User: What is the target, and where does the binder sit?

Reply: It is the protein component of ribonuclease P from Mangrovibacterium, an enzyme that trims precursor tRNA. The site spans exposed strands and their neighboring helices and loops. All structures and binding changes here are computed predictions, not lab measurements.

User: The target sequence is: MGEFCLSKSDRLHSKKLIGELFEQGESFFVFPLKVVFLKASFDDGKAVKAAFSVSKRNFKRAVKRNYLKRLMREAYRLNRPALSSFLDERGEQLSVMFIYAAKELRDYQTVEKGMLKALDKLKLMLGDPE

The starting nanobody, numbered sequentially along its chain, is: EVQLVESGGGLVQTGGSLRLSCTASGSIPNLRWIGWYRQVPGTQYELVAGITSRGRIVYEDSVKGRFTISRDNAKNTLYLQMNSLKPEDTGMYYCAGDQAFDLDVSWGQGTQVTVSS

A model of the two together, with the target as the first chain:
């Protein structure tokens, strides 16, 4: 199950990289997820580094935000190998943030469906020539 | 925060066409993403088509070849040209987009599209 692990090195922690992601990245929204992404360079050879966020404006209770973050992380963890392989084949690296942007709590099935569509759209957008 | 207003919905026969418009209170080129979404009551929002600030366009598979998204930066307006409409295209259509540094998505109020047999 190594390919389905979401280790510390698979997470986007750098404040600098997160800042660049929001300043220079592209985004799209696939219910219930907003996705912000930017091609990057990582010294550790990882294809993707991912962060997960929930708006305090929409969910003021930390327990709800933590629940939604767990759903997004689990959905990403189980489905990320295809994106990683796609980027490895192209010699590219990606910073990405997944943001829960719906107004109401949703279950795992809804979050996973959105994540699968988001990962497909990411590959589509990354595959297009400029 | 950007305000989005949709128009152009209505009742149309199968095979017909409609053009939806979405006018923004802020500049559309400053939006990182803007797109059209649709929903039938009791279902989830479905992305129909969207465009990034850099001009990348995405379509939902079932509308490719029938729908065309475009924008007019001078009029600060996003368009959705819908041709060869089918009853399955019936739903409430929303314009939605995001700004840099914002975790939220801004939504319009929606415009109804009804395609009759």
């Amino acid at each position: 199950m190594g390919e389905f692990c979401l280790s510390k090195s698979d997470r986007l922690h750098s404040k600098k990289l997160i800042g660049e992601l929001f300043e220079q990245g592209e985004s799209f929204f696939v219910f219930p997820l907003k996705v912000v992404f930017l091609k990057a360079s990582f010294d550790d050879g990882k294809a993707v580094k991912a962060a997960f966020s929930v708006s305090k404006r929409n969910f003021k209770r930390a327990v709800k935000r933590n629940y939604l973050k767990r759903l997004m992380r689990e959905a990403y963890r189980l489905n990320r190998p295809a994106l990683s392989s796609f980027l490895d084949e192209r010699g590219e690296q990606l910073s990405v943030m997944f943001i829960y942007a719906a107004k109401e709590l949703r279950d795992y099935q809804t979050v996973e469906k959105g994540m699968l569509k988001a990962l497909d759209k990411l590959k589509l957008m990354l595959g297009d020539p400029e | 925060e950007v305000q989005l207003v949709e128009s152009g919905g209505g009742l149309v026969q199968t095979g017909g066409s409609l053009r939806l418009s979405c006018t923004a209170s802020g500049s559309i080129p400053n939006l990182r993403w803007i797109g059209w979404y649709r929903q039938v009551p009791g279902t989830q929002y479905e992305l129909v088509a969207g465009i990034t600030s850099r001009g990348r366009i995405v379509y939902e598979d079932s509308v490719k070849g029938r729908f065309t998204i475009s924008r007019d930066n001078a009029k600060n307006t996003l368009y959705l040209q819908m041709n060869s409409l089918k009853p399955e295209d019936t739903g409430m259509y929303y314009c939605a987009g995001d700004q840099a540094f914002d975790l939220d998505v801004s939504w319009g109020q929606g415009t109804q599209v009804t395609v009759s047999s």

How do they meet?

Reply: The binder's CDR1 lies against target S27 and F28, CDR2 reaches E26 and the helix bearing K121 and M125, and CDR3 stretches from F22 to K34 and R57. Framework residues cover target F29 and F31.

User: Does binding survive V58→L in the binder intact?

Reply: Yes, and it is predicted to improve. In CDR2, valine touches target K121 and M125, and leucine adds F28. The longer side chain probably fills this greasy patch better. This becomes the running best.

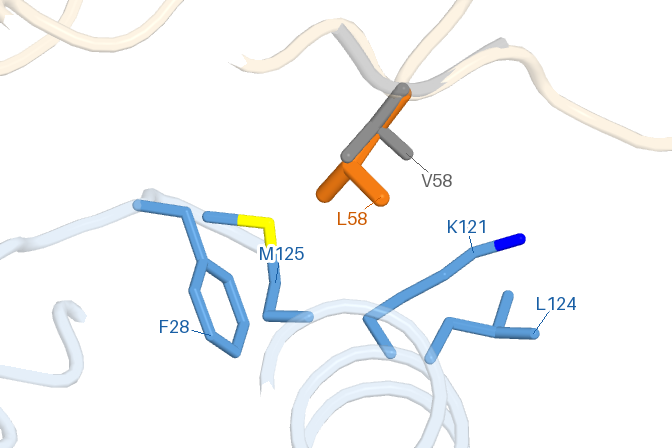
V58→L near target F28, K121, L124 and M125, with the old side chain gray, the new one orange and target residues blue. The close-ups each come from a single predicted structure, whose polar contacts are dashed; only those that persist from model to model count as bonds in the text.

User: Would R56→Y + F101→W + V105→Q be considered affinity-maturing?

Reply: No, predicted affinity erodes sharply, and no reliable pose emerges. Binder R56 pairs with target E26, F101 rests on F22 and E23, and V105 on F29. Losing the charge pair or disturbing either nonpolar contact could be responsible. The running best stays.

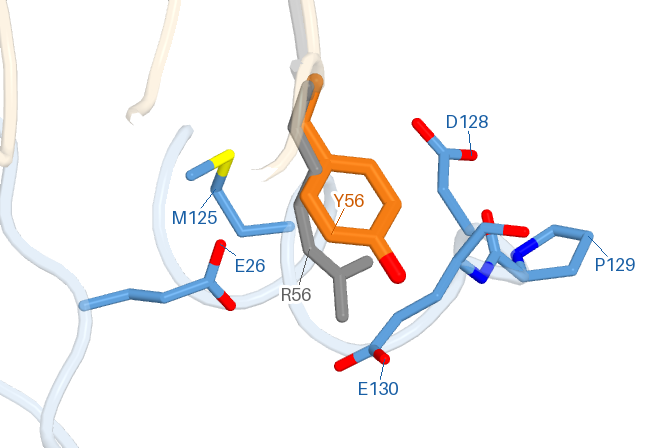
R56→Y overlaid on the earlier pose, near target E26 and M125.

User: Could you tell me whether Y59→W + D98→P + L103→P tends to improve or spoil binding?

Reply: It tends to spoil it badly in the prediction, leaving the placement uncertain. Binder Y59 only grazes target K121, but D98 bonds to S27 and K34, and L103 nestles against F22, S55 and I99. Prolines remove those side chains and may distort CDR3. None is kept.

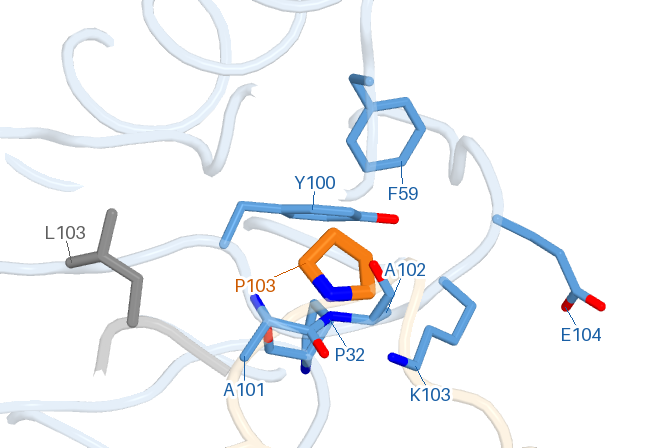
L103→P overlaid on the earlier pose, near target F59, Y100 and A101.

User: Can I order W33→I + Y59→Q without worrying about losing binding?

Reply: Yes, predicted binding holds about steady. Isoleucine gives up the tryptophan's contacts with target S27 and F28, while binder I34 picks up F28 and the backbone of Q59 bonds to K121. These gains may offset the loss. The running best is unchanged.

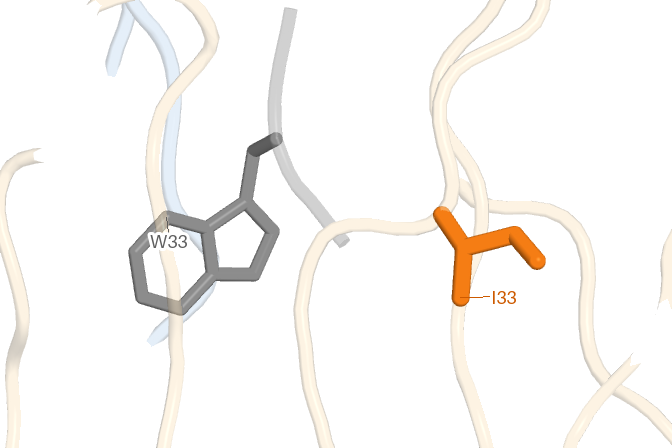
W33→I, with the old binder overlaid on the new pose and no target residue close enough to draw.

User: Does binding survive R54→M + L58→W?

Reply: No, it is predicted to weaken greatly. Binder R54 touches target E26 and bonds to the Q24 backbone, whereas methionine finds no stable partner. Tryptophan keeps M125 and reaches L124 but leaves F28 and K121, perhaps being too bulky. Both are dropped.

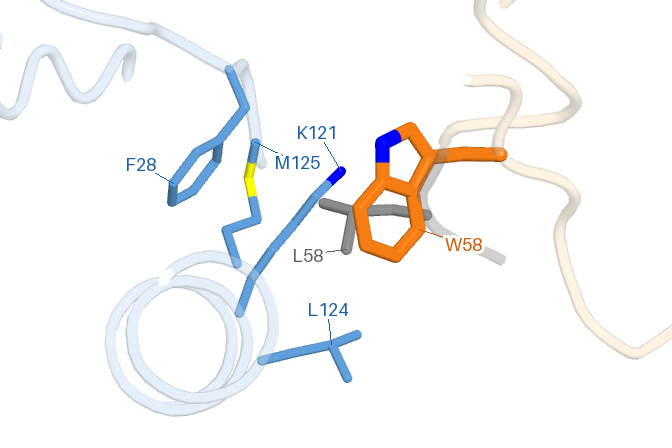
L58→W near target F28, K121, L124 and M125.

User: Would R32→L + A100→R count as affinity-maturing?

Reply: Yes, predicted affinity rises. Binder R32 bonds to target S27 and the F22 backbone but sits near the like-charged K34; leucine simply leans on S27. In CDR3, A100 hardly reaches F22, while arginine hydrogen-bonds to the backbone of F22, E23 and G25. Carbonyls exposed at a helix end suit arginine, though relieving repulsion may also help. Both join the running best.

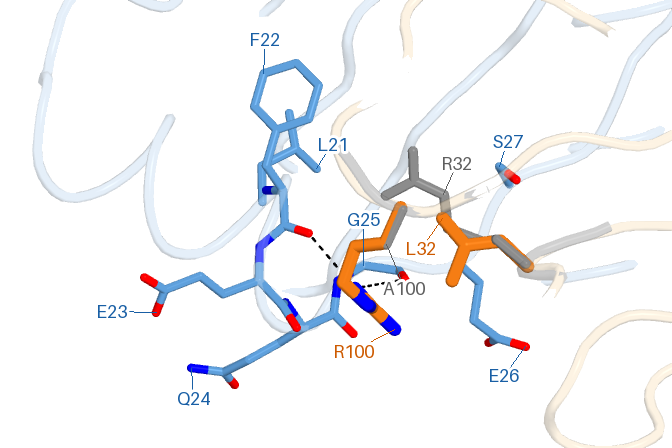
R32→L + A100→R near target F22, E23, G25 and S27.

User: Does R54→N + D104→T + V105→E tend to improve or spoil binding?

Reply: It is predicted to spoil it severely, with no dependable pose. Binder R54 lies against target E26, D104 bonds to R57 and N58, and V105 touches F29 and K34. Threonine forfeits a salt bridge and glutamate puts charge beside an aromatic ring, either plausibly costly. The running best stands.

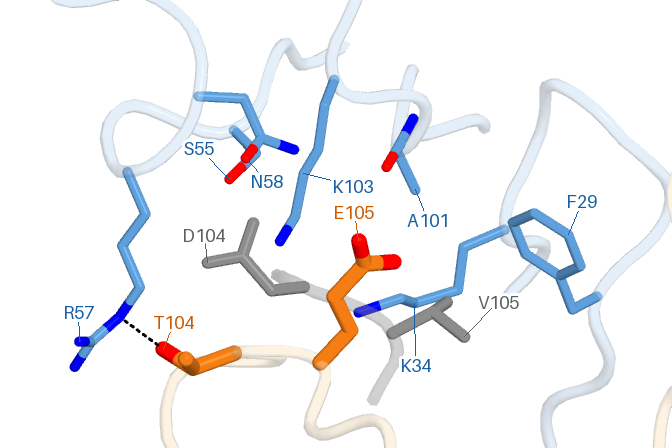
D104→T + V105→E near target F29, K34, R57 and N58.

User: Can I safely order W33→G + L58→F + R100→S?

Reply: No, binding is expected to drop steeply. Glycine loses target S27 and F28, and phenylalanine keeps F28, K121 and M125 but loses L124. S100 makes a backbone bond to K34 in place of arginine's bonds around the helix end. Shrinking the side chains at 33 and 100 probably leaves gaps. None carries forward.

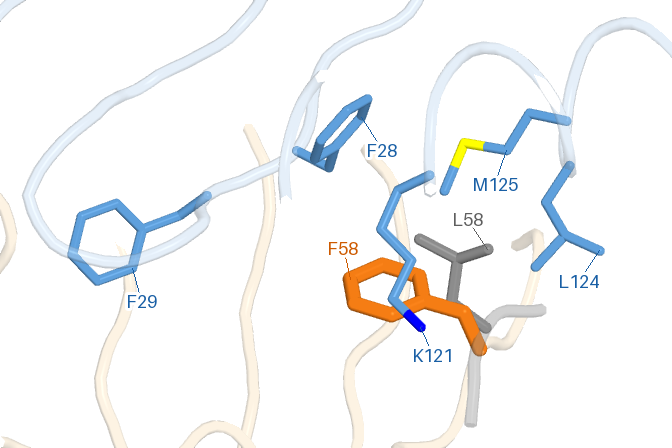
L58→F near target F28, K121, L124 and M125.

User: Does binding survive F101→Y intact?

Reply: Yes, predicted binding is essentially unchanged. Either ring lies against target F22 and E23, and the added hydroxyl finds no evident partner. The running best keeps phenylalanine.

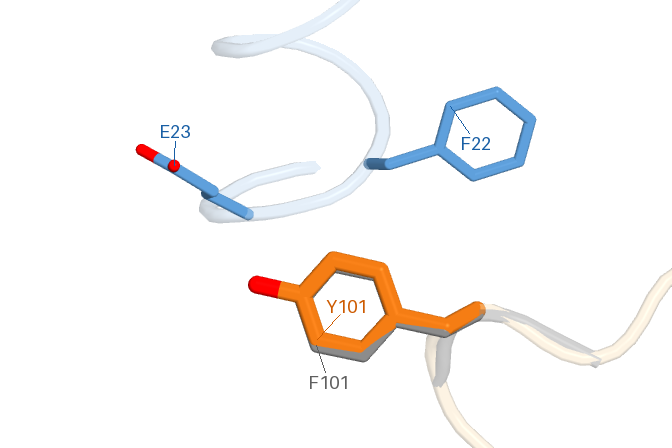
F101→Y near target F22 and E23.

User: Would L32→Q be an affinity-maturing mutation?

Reply: No, computed affinity stays flat. Leucine's contact with target S27 gives way to a hydrogen bond with the G25 backbone, while binder R100 loses its packing against F22. It looks like an even trade, and the running best stays.

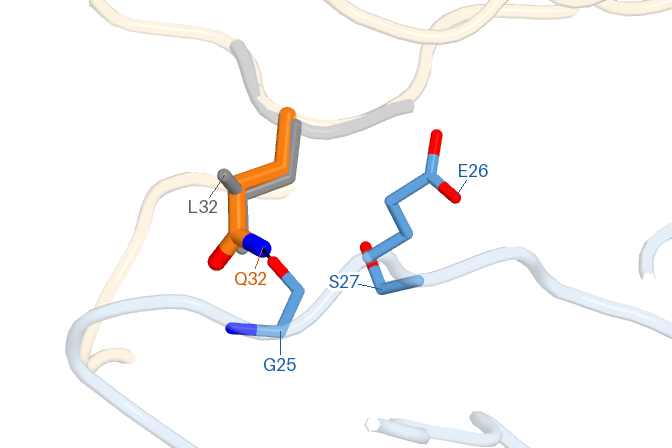
L32→Q near target G25, E26 and S27.

User: Is R56→S + L58→V + D102→Y likely to improve or spoil binding?

Reply: The prediction is a large loss, without a trustworthy pose. Serine cannot reproduce the salt bridge from binder R56 to target E26, and valine undoes the earlier gain at the M125 patch. Binder D102 holds K34 through its backbone, so tyrosine's effect is harder to judge. All are discarded.

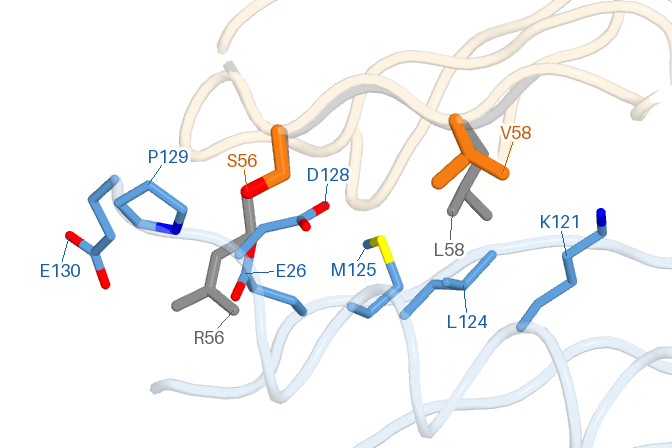
R56→S + L58→V overlaid on the earlier pose, near target E26, K121, L124 and M125.

User: Can I order R54→H + L58→W without risking binding?

Reply: No, predicted binding falls a long way, and the pose is unresolved. Binder R54 rests on target E26, and L58 fits among F28, K121, L124 and M125. Crowding by tryptophan is plausible, but both rounds containing it also replace R54. The running best holds.

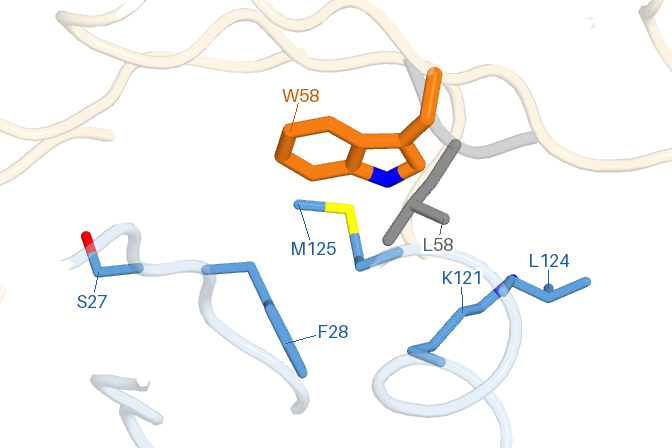
L58→W near target F28, K121, L124 and M125.

User: Does binding survive D98→N + D102→A?

Reply: No, it weakens greatly in the prediction. Asparagine still bonds to target S27 and adds the F28 backbone, but loses the salt bridge to K34. Alanine preserves the backbone bond to K34, while binder R100 loses its bond to G25. This basic region seems to want negative charge in CDR3, so both aspartates stay.

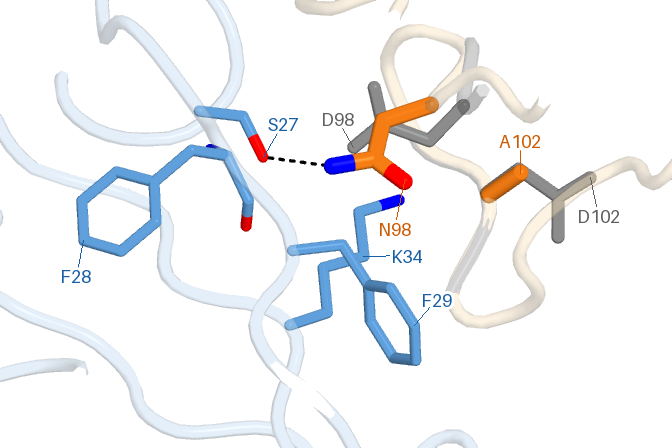
D98→N + D102→A near target S27, F28 and K34.

User: Would W33→N + D98→W + F101→M mature affinity?

Reply: No, modelled affinity erodes heavily. N33 hydrogen-bonds to target S27 but leaves F28, and M101 keeps F22 but loses E23. W98 spreads over S27, F28, F29 and K34, yet cannot form the salt bridge. Broader contact may be a poor substitute for charge pairing. The running best remains.

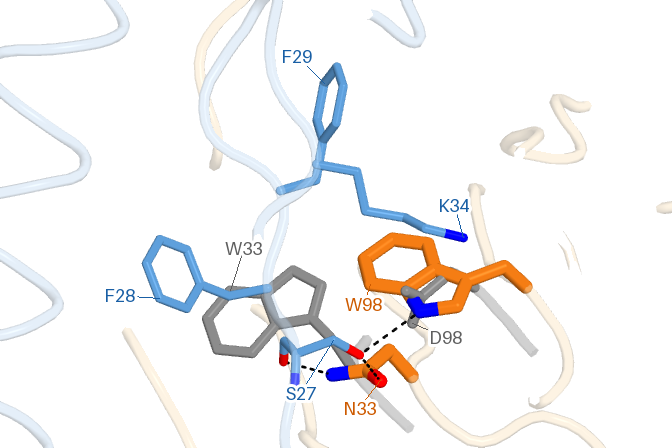
W33→N + D98→W near target S27, F28, F29 and K34.

User: Does L32→Q + T52→S + F101→Y tend to help or harm binding?

Reply: It is predicted to help. Glutamine keeps leucine's contact with target S27 and adds a hydrogen bond to it. Serine retains threonine's bond to E26 but leaves M125, which binder W33 now touches. Tyrosine stays on F22 and E23. The mutations at 32 and 101 are each neutral alone, so the gain could come from serine making room or from the combination. All enter the running best.

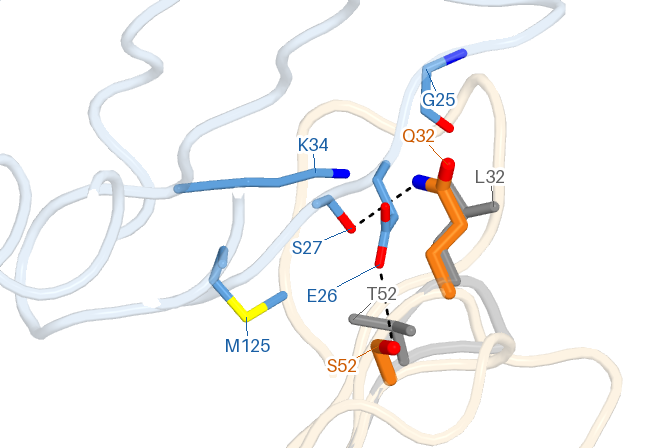
L32→Q + T52→S near target E26, S27 and M125.

User: Can I order L103→V + D104→Y and expect binding to hold?

Reply: No, predicted binding drops. Valine keeps target S55 and I99 but falls short of F22. Tyrosine still hydrogen-bonds to R57, but the aspartate's salt bridge and bond to N58 disappear, as does binder D102's pairing with R57. Both reach and charge probably matter. Neither is adopted.

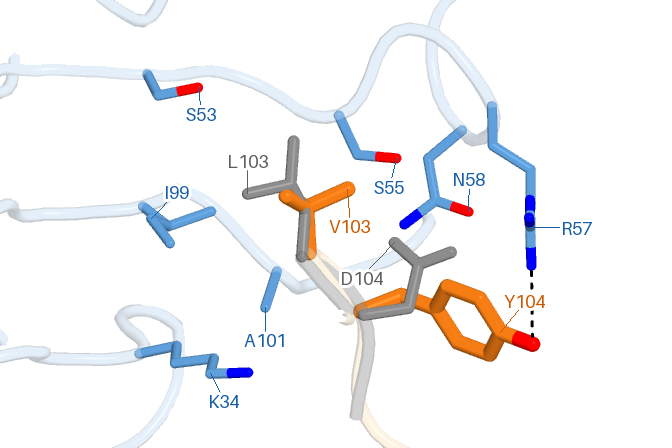
L103→V + D104→Y near target S55, R57, N58 and I99.

User: Does binding survive R54→M + R100→I + Y101→I intact?

Reply: No, it is predicted to weaken. Methionine touches target E26 without arginine's salt bridge. I100 lies against F22, G25, E26, S27 and V36 but cannot replace arginine's hydrogen bonds, and I101 loses the ring's hold on F22 and E23. Nonpolar bulk seems insufficient here. The running best is retained.

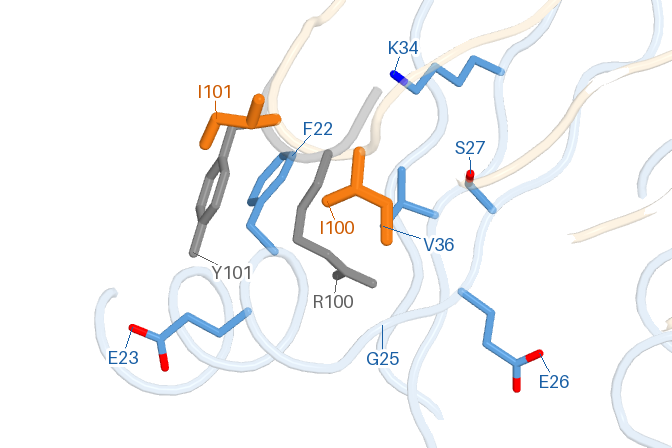
R100→I + Y101→I near target F22, E23, G25 and S27.

User: Would Q32→Y + L58→F be considered affinity-maturing?

Reply: No, predicted affinity collapses, with no credible pose. Binder Q32 bonds to target S27, and L58 touches K121, L124 and M125. Rigid rings may crowd either spot, though the pair cannot be separated. Both are dropped.

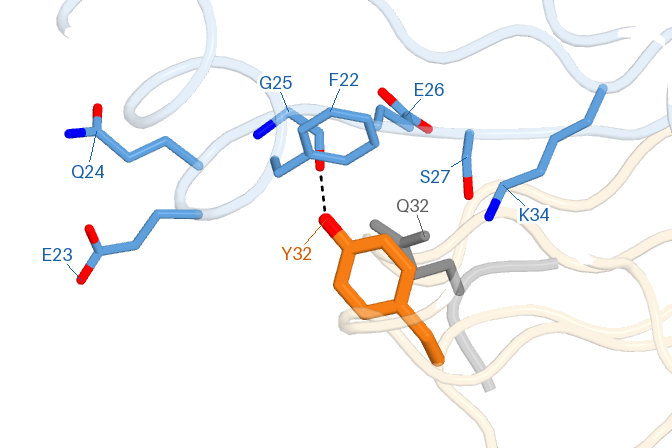
Q32→Y near target G25, E26, S27 and K34.

User: Which design is best overall?

Reply: The one from round 15, carrying R32→Q + T52→S + V58→L + A100→R + F101→Y. Its modelled interface is confident, and its predicted binding is far better than the start's.

Its sequence is: EVQLVESGGGLVQTGGSLRLSCTASGSIPNLQWIGWYRQVPGTQYELVAGISSRGRILYEDSVKGRFTISRDNAKNTLYLQMNSLKPEDTGMYYCAGDQRYDLDVSWGQGTQVTVSS

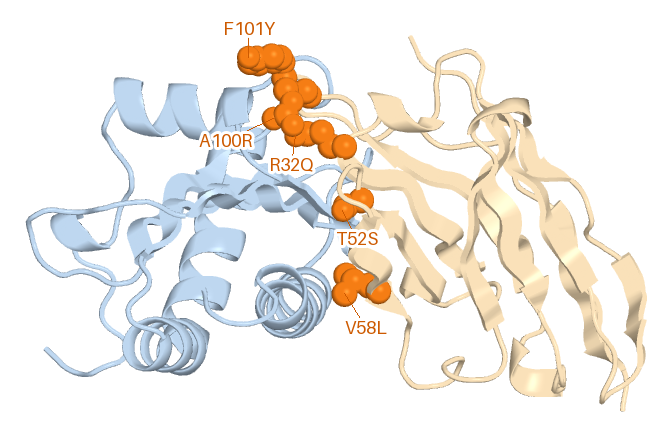
The whole final complex, with the target pale blue, the binder pale orange and side chains that differ from the start as orange spheres.

User: What does this target want from a binder?

Reply: The predictions favor matched charges around a nonpolar center. On the binder, that means arginines at 54 and 56 for target E26, arginine at 100 for the backbone around F22 to G25, and aspartates at 98, 102 and 104 for K34 and R57.

They also favor leucine at 58 against the M125 helix, leucine at 103 between target F22 and I99, and phenylalanine or tyrosine at 101. Binder Q32 and S52 supply compact hydrogen bonders for target S27 and E26. Binder W33, V105 and the untested framework residues Y37, Y45 and W107 cover the aromatic stretch from target F28 to F31, although W33 can give way to isoleucine alongside Y59→Q.

Designs with aromatics at 58, prolines in CDR3 or those charges removed all fare worse in the predictions. Those mutations always come in groups, so the individual warnings are inferences.